Engineer: The target is the reductase component of bacterial 4-hydroxyphenylacetate 3-monooxygenase.

Target sequence: MSVENEHRLRFRDAMASLSAAVNIITTDGPAGRCGMTATAVCSVTDTPPTLMVCINRNSAMNPVFQENGNLCINILNHEQELMARHFAGMTGVSMEDRFKWNIWNTGVLGQPQLQETLANLEGRIEQVQEVGTHYVYLVEIKQIIVQEKGHGLIYFKRGFHPVMDENMAITA

Starting minibinder sequence: SIEKEIYQLLKDIAEFEYLMKYEKGLYTDDELFDIFMKVYDKADDFDILGADEVLIIYEKYKN

Here is the predicted structure of the unmutated complex.
């Protein structure tokens, strides 16, 4: 067992303790339509509204995202674990079938927007930078939809967990 | 295609689970770790949840 591989696995173990919101990243355009489950999403600035998404550069979805130039971040609610598993490739459901379900709207940039999420953030890819095994996409957000209520879905210690908004439970 | 690569990944994970469950005795601990790391890196190429699945399988059966 190499020291480098032990260091990598220890890093992944530490990162498993960093609770992360679960998202589905979607795109549609000249290169086709696809989507993927992601936790590596972070706000960068609100001036202008900009976030980053990290995607393994070996993913076959990179040319699709990059040629389309637009994407949507769909922030999942606590009841959407199965959708997260579908878009992580864990259920064997084809990409085509995932988009045939009657659960999609179309955003102002033409990107698939998952219904019943906590939020949808549709934007334009402004930069793509390579860091090690990954691309960092910087995305300027052009349309924002936020639901007033909802409970979250987090990935923590390599499992999916609901996070309940106590304010909703109180304000019934 | 994206779907073809995802399907192949699912197959590789299933084969790894079968190996760990039924055939691990054919390998040394170091060989099992090397096999694990190859599948783990391949799963990580597509998404973090796939890599975590491979790790869970390895930890479940390695002893």
């Amino acid at each position: 067992m190499s020291v480098e591989n032990e260091h990598r696995l220890r890093f992944r173990d530490a990162m498993a303790s960093l609770s992360a919101a679960v998202n589905i990243i979607t795109t549609d355009g000249p290169a086709g339509r696809c989507g993927m489950t992601a936790t590596a999403v972070c706000s960068v600035t609100d001036t202008p509204p900009t976030l980053m998404v990290c995607i393994n550069r070996n993913s076959a979805m990179n040319p699709v995202f990059q040629e389309n130039g637009n994407l949507c971040i769909n922030i999942l609610n606590h009841e959407q674990e199965l959708m997260a598993r579908h878009f992580a490739g864990m259920t064997g459901v084809s990409m085509e079938d995932r988009f045939k379900w009657n659960i999609w709207n179309t955003g102002v940039l033409g990107q698939p927007q998952l219904q019943e999420t906590l939020a949808n953030l549709e934007g334009r890819i402004e930069q793509v930078q390579e860091v090690g095994t990954h691309y960092v996409y910087l995305v300027e957000i052009k349309q924002i939809i936020v639901q007033e209520k909802g409970h979250g879905l987090i990935y923590f210690k390599r499992g999916f967990h609901p996070v309940m908004d106590e304010n909703m439970a109180i304000t019934a | 295609s994206i779907e073809k690569e995802i399907y192949q990944l699912l197959k590789d994970i299933a084969e790894f689970e079968y190996l760990m469950k039924y055939e691990k005795g054919l390998y040394t601990d170091d060989e099992l770790f090397d096999i694990f790391m190859k599948v783990y890196d391949k799963a990580d190429d597509f998404d973090i949840l796939g890599a975590d699945e491979v790790l869970i399988i390895y930890e479940k059966y390695k002893n």

Analyst: All structures and binding effects here are predictions rather than measurements, and they may be mistaken.

Engineer: What does I6N do in the binder's first helix?

Analyst: Its predicted effect is strongly positive. Isoleucine only rests against target G89. Asparagine keeps that contact and hydrogen bonds to the G89 backbone and target R98, suggesting that this spot rewards a small polar side chain. Binder I48 also gains contact with target T39. This candidate becomes the parent.

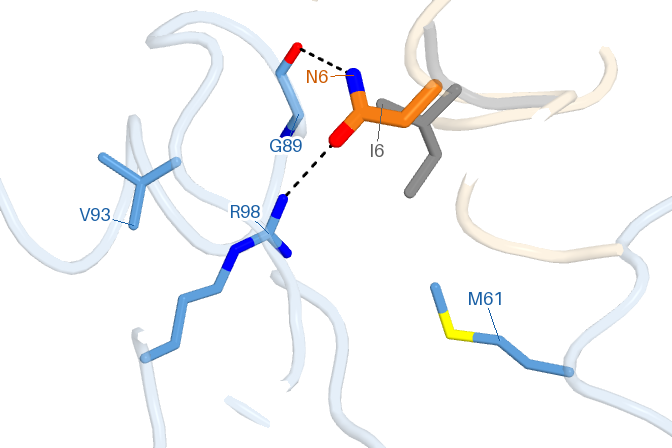
I6N, with the old side chain gray, the new one orange, and target M61, G89, V93 and R98 blue. Each close-up shows one of several predicted models, with close polar atoms joined by dashes; the discussion ignores those that don't recur across predictions.

Engineer: And F33M, in the second helix?

Analyst: The predicted effect is neutral, so the parent stays. Phenylalanine touches target M1, N5 and L9, while methionine reaches only M1. The ring's extra contacts appear dispensable.

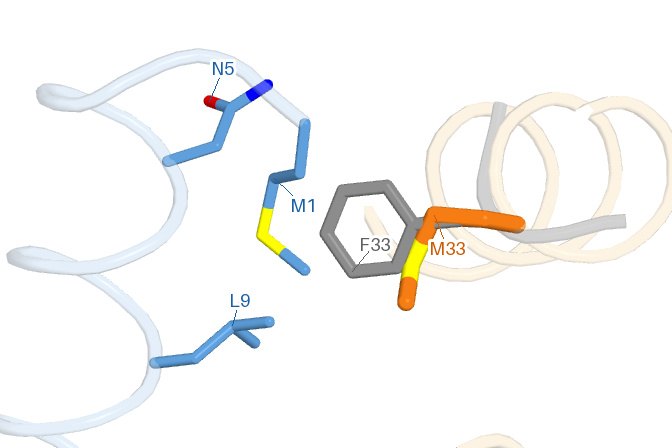
F33M beside target M1, N5 and L9.

Engineer: How does L10Q fare in the first helix?

Analyst: It has a large negative predicted effect. Leucine lies against target M90, and glutamine trades that for a hydrogen bond to the target's G89 backbone. Binder N6 meanwhile loses its bonds to G89 and R98. The new bond probably cannot repay the lost hydrophobic contact and the disturbed neighbor.

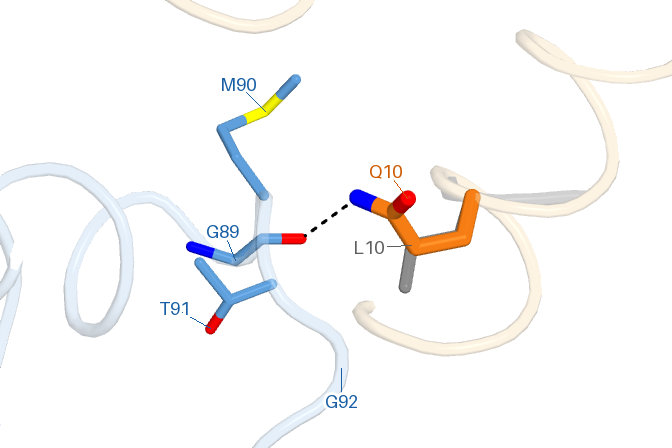
L10Q with target G89, M90, T91 and G92.

Engineer: What about I2N in the first helix together with D47F in the loop?

Analyst: For this pair, the predicted effect is strongly negative. In the parent, binder I2 nestles against target C34, A60 and M61, while D47 grazes target M36. The candidate cannot be placed reliably on the target, so its contacts offer no explanation, and neither mutation can be singled out.

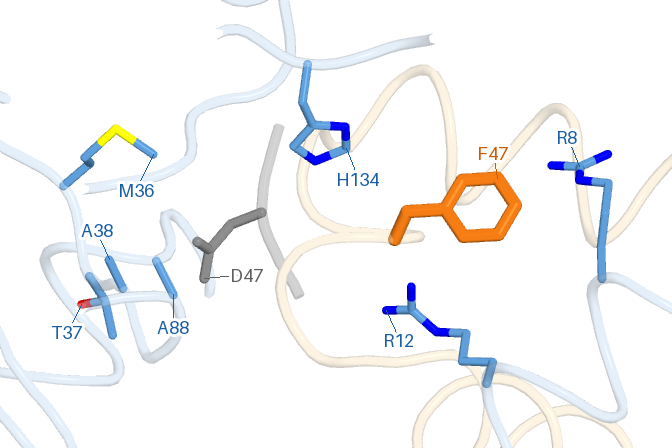
D47F overlaid on the parent's pose, near target M36, T37, A38 and A88.

Engineer: Does I48D, in the third helix, change anything?

Analyst: The prediction is essentially unchanged, and the parent keeps isoleucine. Packing against target T39 and Y155 gives way to a hydrogen bond with target H134 and another from the binder backbone to target R12. The exchange seems roughly even.

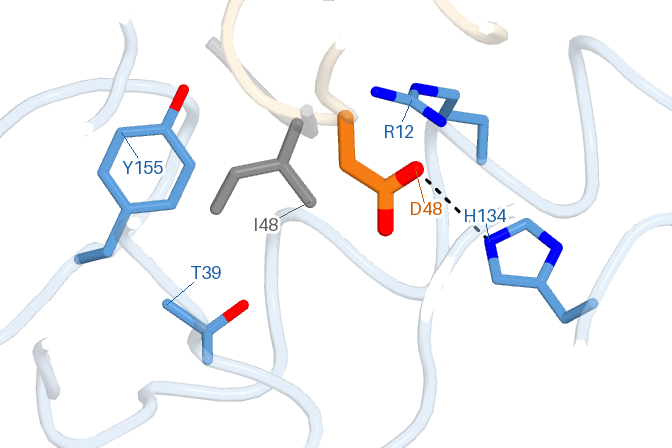
I48D among target R12, T39, H134 and Y155.

Engineer: What happens with D47N in the loop?

Analyst: The predicted effect is positive. Where aspartate only brushes target M36, asparagine hydrogen bonds to the target's T37 backbone and touches A88. Its amide can donate a hydrogen bond, unlike a carboxylate, which may explain the gain. Elsewhere, binder I13 meets target M90, while binder I48 leaves T39 and Y155. The mutation is carried forward.

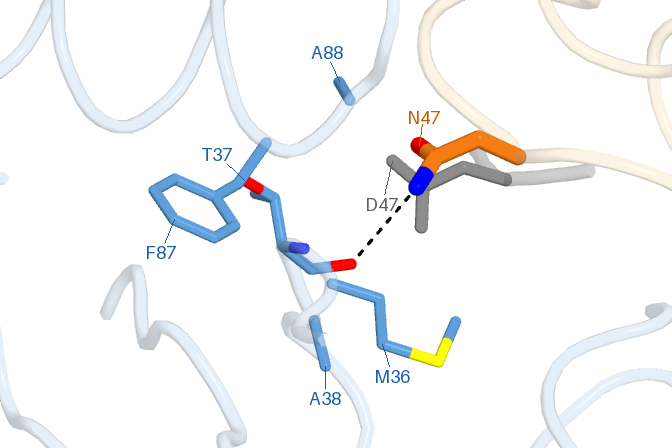
D47N with target M36, T37, A38, F87 and A88.

Engineer: How about N6Y in the first helix?

Analyst: That comes out negative in the prediction. Tyrosine contacts target M61, G89 and M95 and bonds to the F87 backbone, but gives up asparagine's bonds to G89 and R98. Binder E5 and N47 also lose their bonds to target A60 and T37. Despite some new contacts elsewhere, the bulky ring seems to unsettle the polar network.

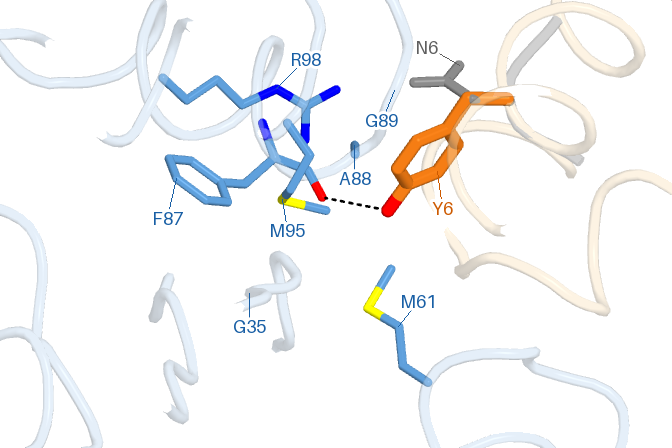
N6Y near target M61, F87, G89, M95 and R98.

Engineer: And F33Y with F46Q, both in the second helix?

Analyst: Their joint predicted effect is negative. Tyrosine keeps this parent's contacts with target M1 and L9 and adds N5. Binder F46 sits against target M61, A88 and G89, whereas glutamine merely skims M36. Losing that aromatic packing is a plausible cause, though the pair does not isolate it. Binder N47 also switches its bond from target T37 to A88.

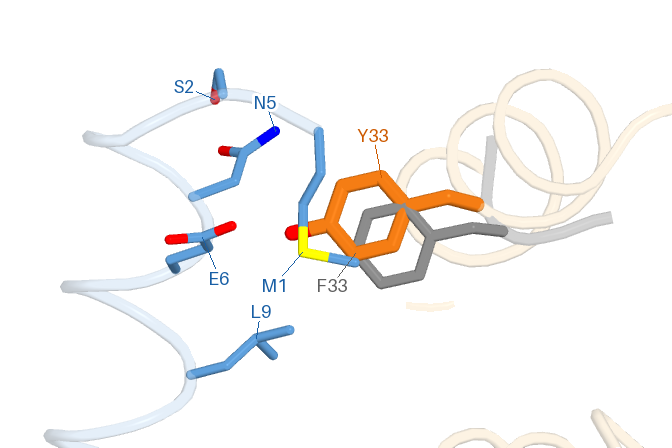
F33Y alongside target M1, N5 and L9.

Engineer: What comes of combining L10E and L49A?

Analyst: A strongly negative predicted effect. In the first helix, glutamate loses leucine's contact with target M90 and hardly reaches G89 and G92. In the third, alanine touches M90 but cannot span target A88, Y155 and F160 as leucine does. Binder N6 and N47 lose their bonds to target R98 and T37 too. Both mutations remove hydrophobic packing, so either could be responsible.

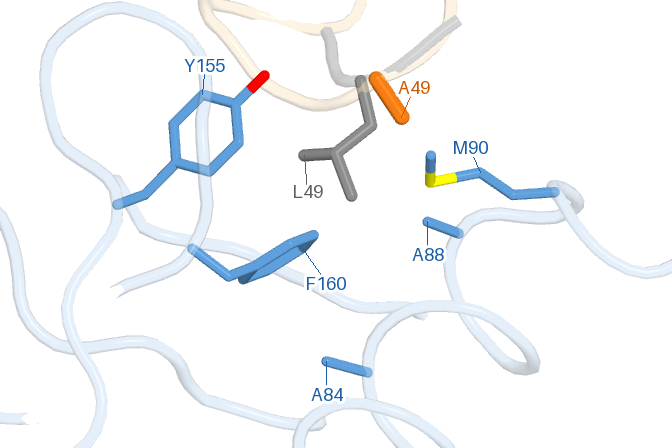
L49A with target A84, A88, M90, Y155 and F160.

Engineer: What does E5D do in the first helix?

Analyst: It makes no appreciable predicted difference, and the parent stands. Glutamate touches target A60 and bonds to its backbone, while the shorter aspartate scarcely reaches it. That bond apparently contributes little.

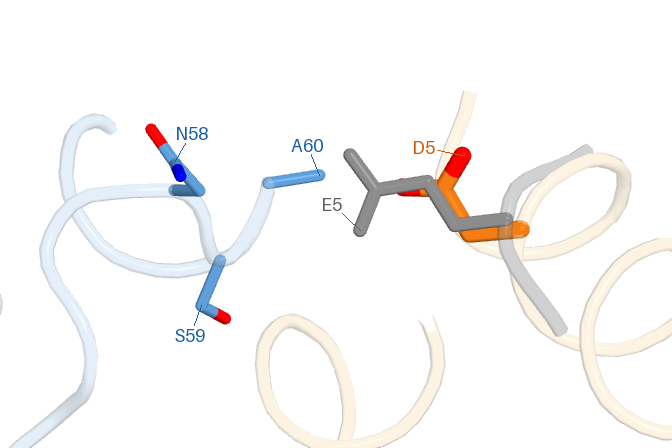
E5D beside target N58, S59 and A60.

Engineer: And N47I in the loop?

Analyst: Here the predicted effect is sharply negative. Asparagine's bond to the target's T37 backbone and its contact with A88 disappear, leaving isoleucine just grazing T39. Binder D45 also loses target N58. A branched hydrocarbon cannot replace the amide's hydrogen bond, which supports the idea that this position needs a donor.

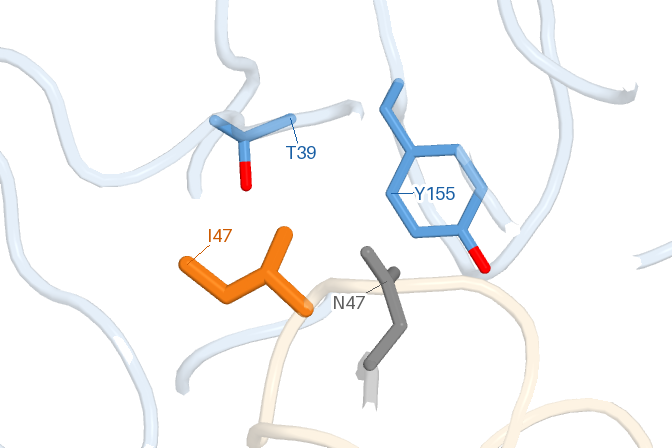
N47I near target T39 and Y155, with the old binder overlaid on the new pose.

Engineer: How do the binder mutations L9Y and I56W fare together?

Analyst: Their predicted effect is negative by a wide margin. In the first helix, tyrosine settles on target G89, which leucine only brushes. In the third, tryptophan turns a faint contact with target R158 into packing and a bond to its backbone. Target M90 loses binder I13 but gains binder L49. These contacts do not explain the drop.

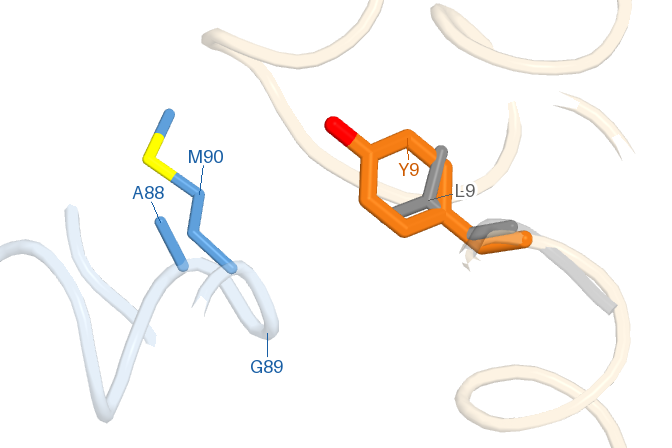
Binder L9Y with target A88, G89 and M90.

Engineer: What about L55R in the third helix?

Analyst: This mutation has a positive predicted effect. Leucine leans on target R158, while arginine reaches target L9 and forms a salt bridge with D13. That pairing seems to outweigh both the like charge of nearby R158 and the lost packing between binder Y40 and target R12. This candidate is the new parent.

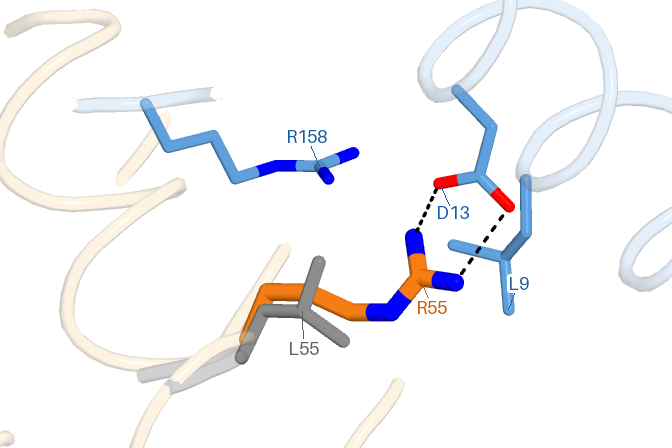
L55R among target L9, D13 and R158.

Engineer: And L10P with F36V, in the first and second helices?

Analyst: Together, their predicted effect is strongly negative. The parent's L10 and F36 contact target M90 and L9, respectively, but the candidate has no dependable bound arrangement. Proline may disrupt the helix, and valine offers less packing surface. Their contributions cannot be separated.

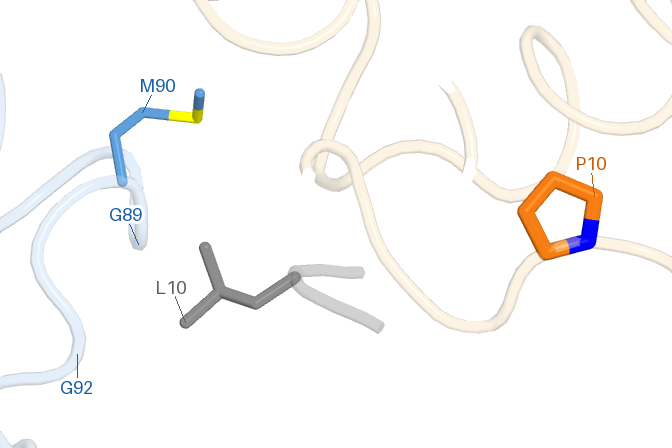
L10P overlaid on the parent's pose, beside target G89, M90 and G92.

Engineer: Does I2L matter in the first helix?

Analyst: Yes, its predicted effect is negative. Both side chains touch target C34, A60 and M61. However, binder E5 and N6 lose their bonds to the target backbone, and binder F46 loses M61. Leucine's different branching may shift how the helix sits.

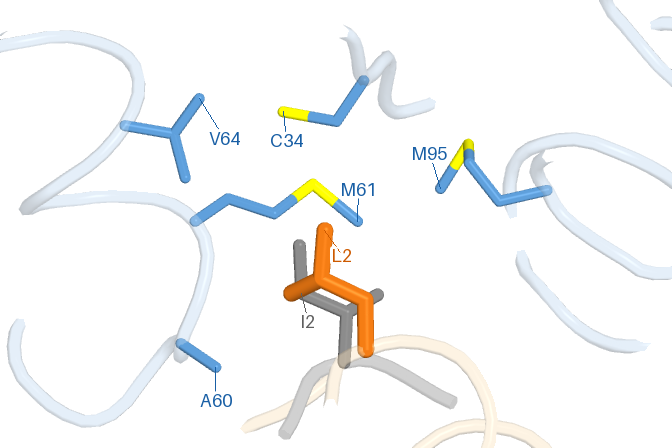
I2L with target C34, A60, M61, V64 and M95.

Engineer: What about E3D together with D45E?

Analyst: The predicted effect is positive, and both are kept. In the first helix, aspartate preserves the contact with target S94 and the bond to the M95 backbone. In the second, glutamate retains its bond to target N58 and adds packing against N56. The longer reach may help, although neither mutation is assessed alone. The gain comes despite binder E5 losing target A60 and binder I13 losing M90.

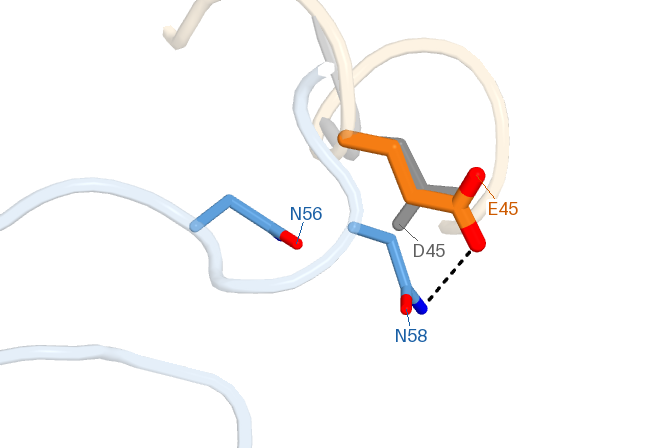
D45E beside target N56 and N58.

Engineer: Which candidate ranks highest overall?

Analyst: The one carrying E3D, I6N, D45E, D47N and L55R. Its predicted binding is far better than the starting design's, and its interface is modelled with confidence.

Its sequence is: SIDKENYQLLKDIAEFEYLMKYEKGLYTDDELFDIFMKVYDKADEFNILGADEVRIIYEKYKN

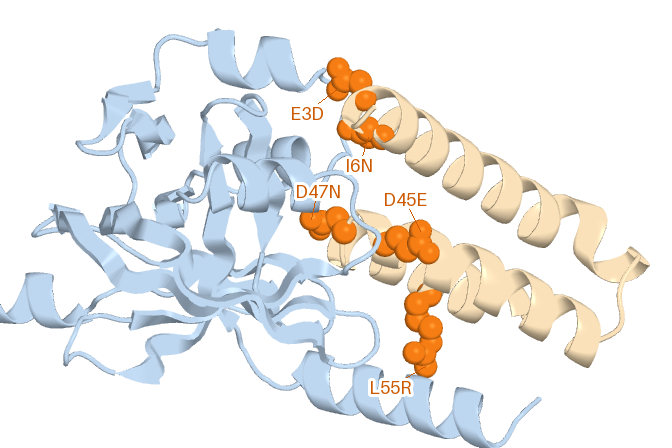
The final complex, with the target pale blue, the binder pale orange, and side chains that differ from the start as orange spheres.

Engineer: What does this target want from a binder?

Analyst: The predictions favor asparagine at binder positions 6 and 47, bonding to the target backbone at G89 and T37. Around these, they favor isoleucine at 2 against target C34, A60 and M61, and leucine at 10 against M90. Large hydrophobic residues at 46 and 49 probably matter too, though that evidence comes from paired mutations.

Arginine is favored at 55, opposite target D13. The best model also pairs binder D41, D44 and D52 with target R8, R12 and R158, but those positions are never varied. Binder positions 5, 33 and 48 tolerate some change.

The predictions disfavor glutamine at 10, isoleucine or tyrosine at 6, isoleucine at 47 and even leucine at 2. Proline within the first helix and bulky aromatics placed together at 9 and 56 also look best avoided.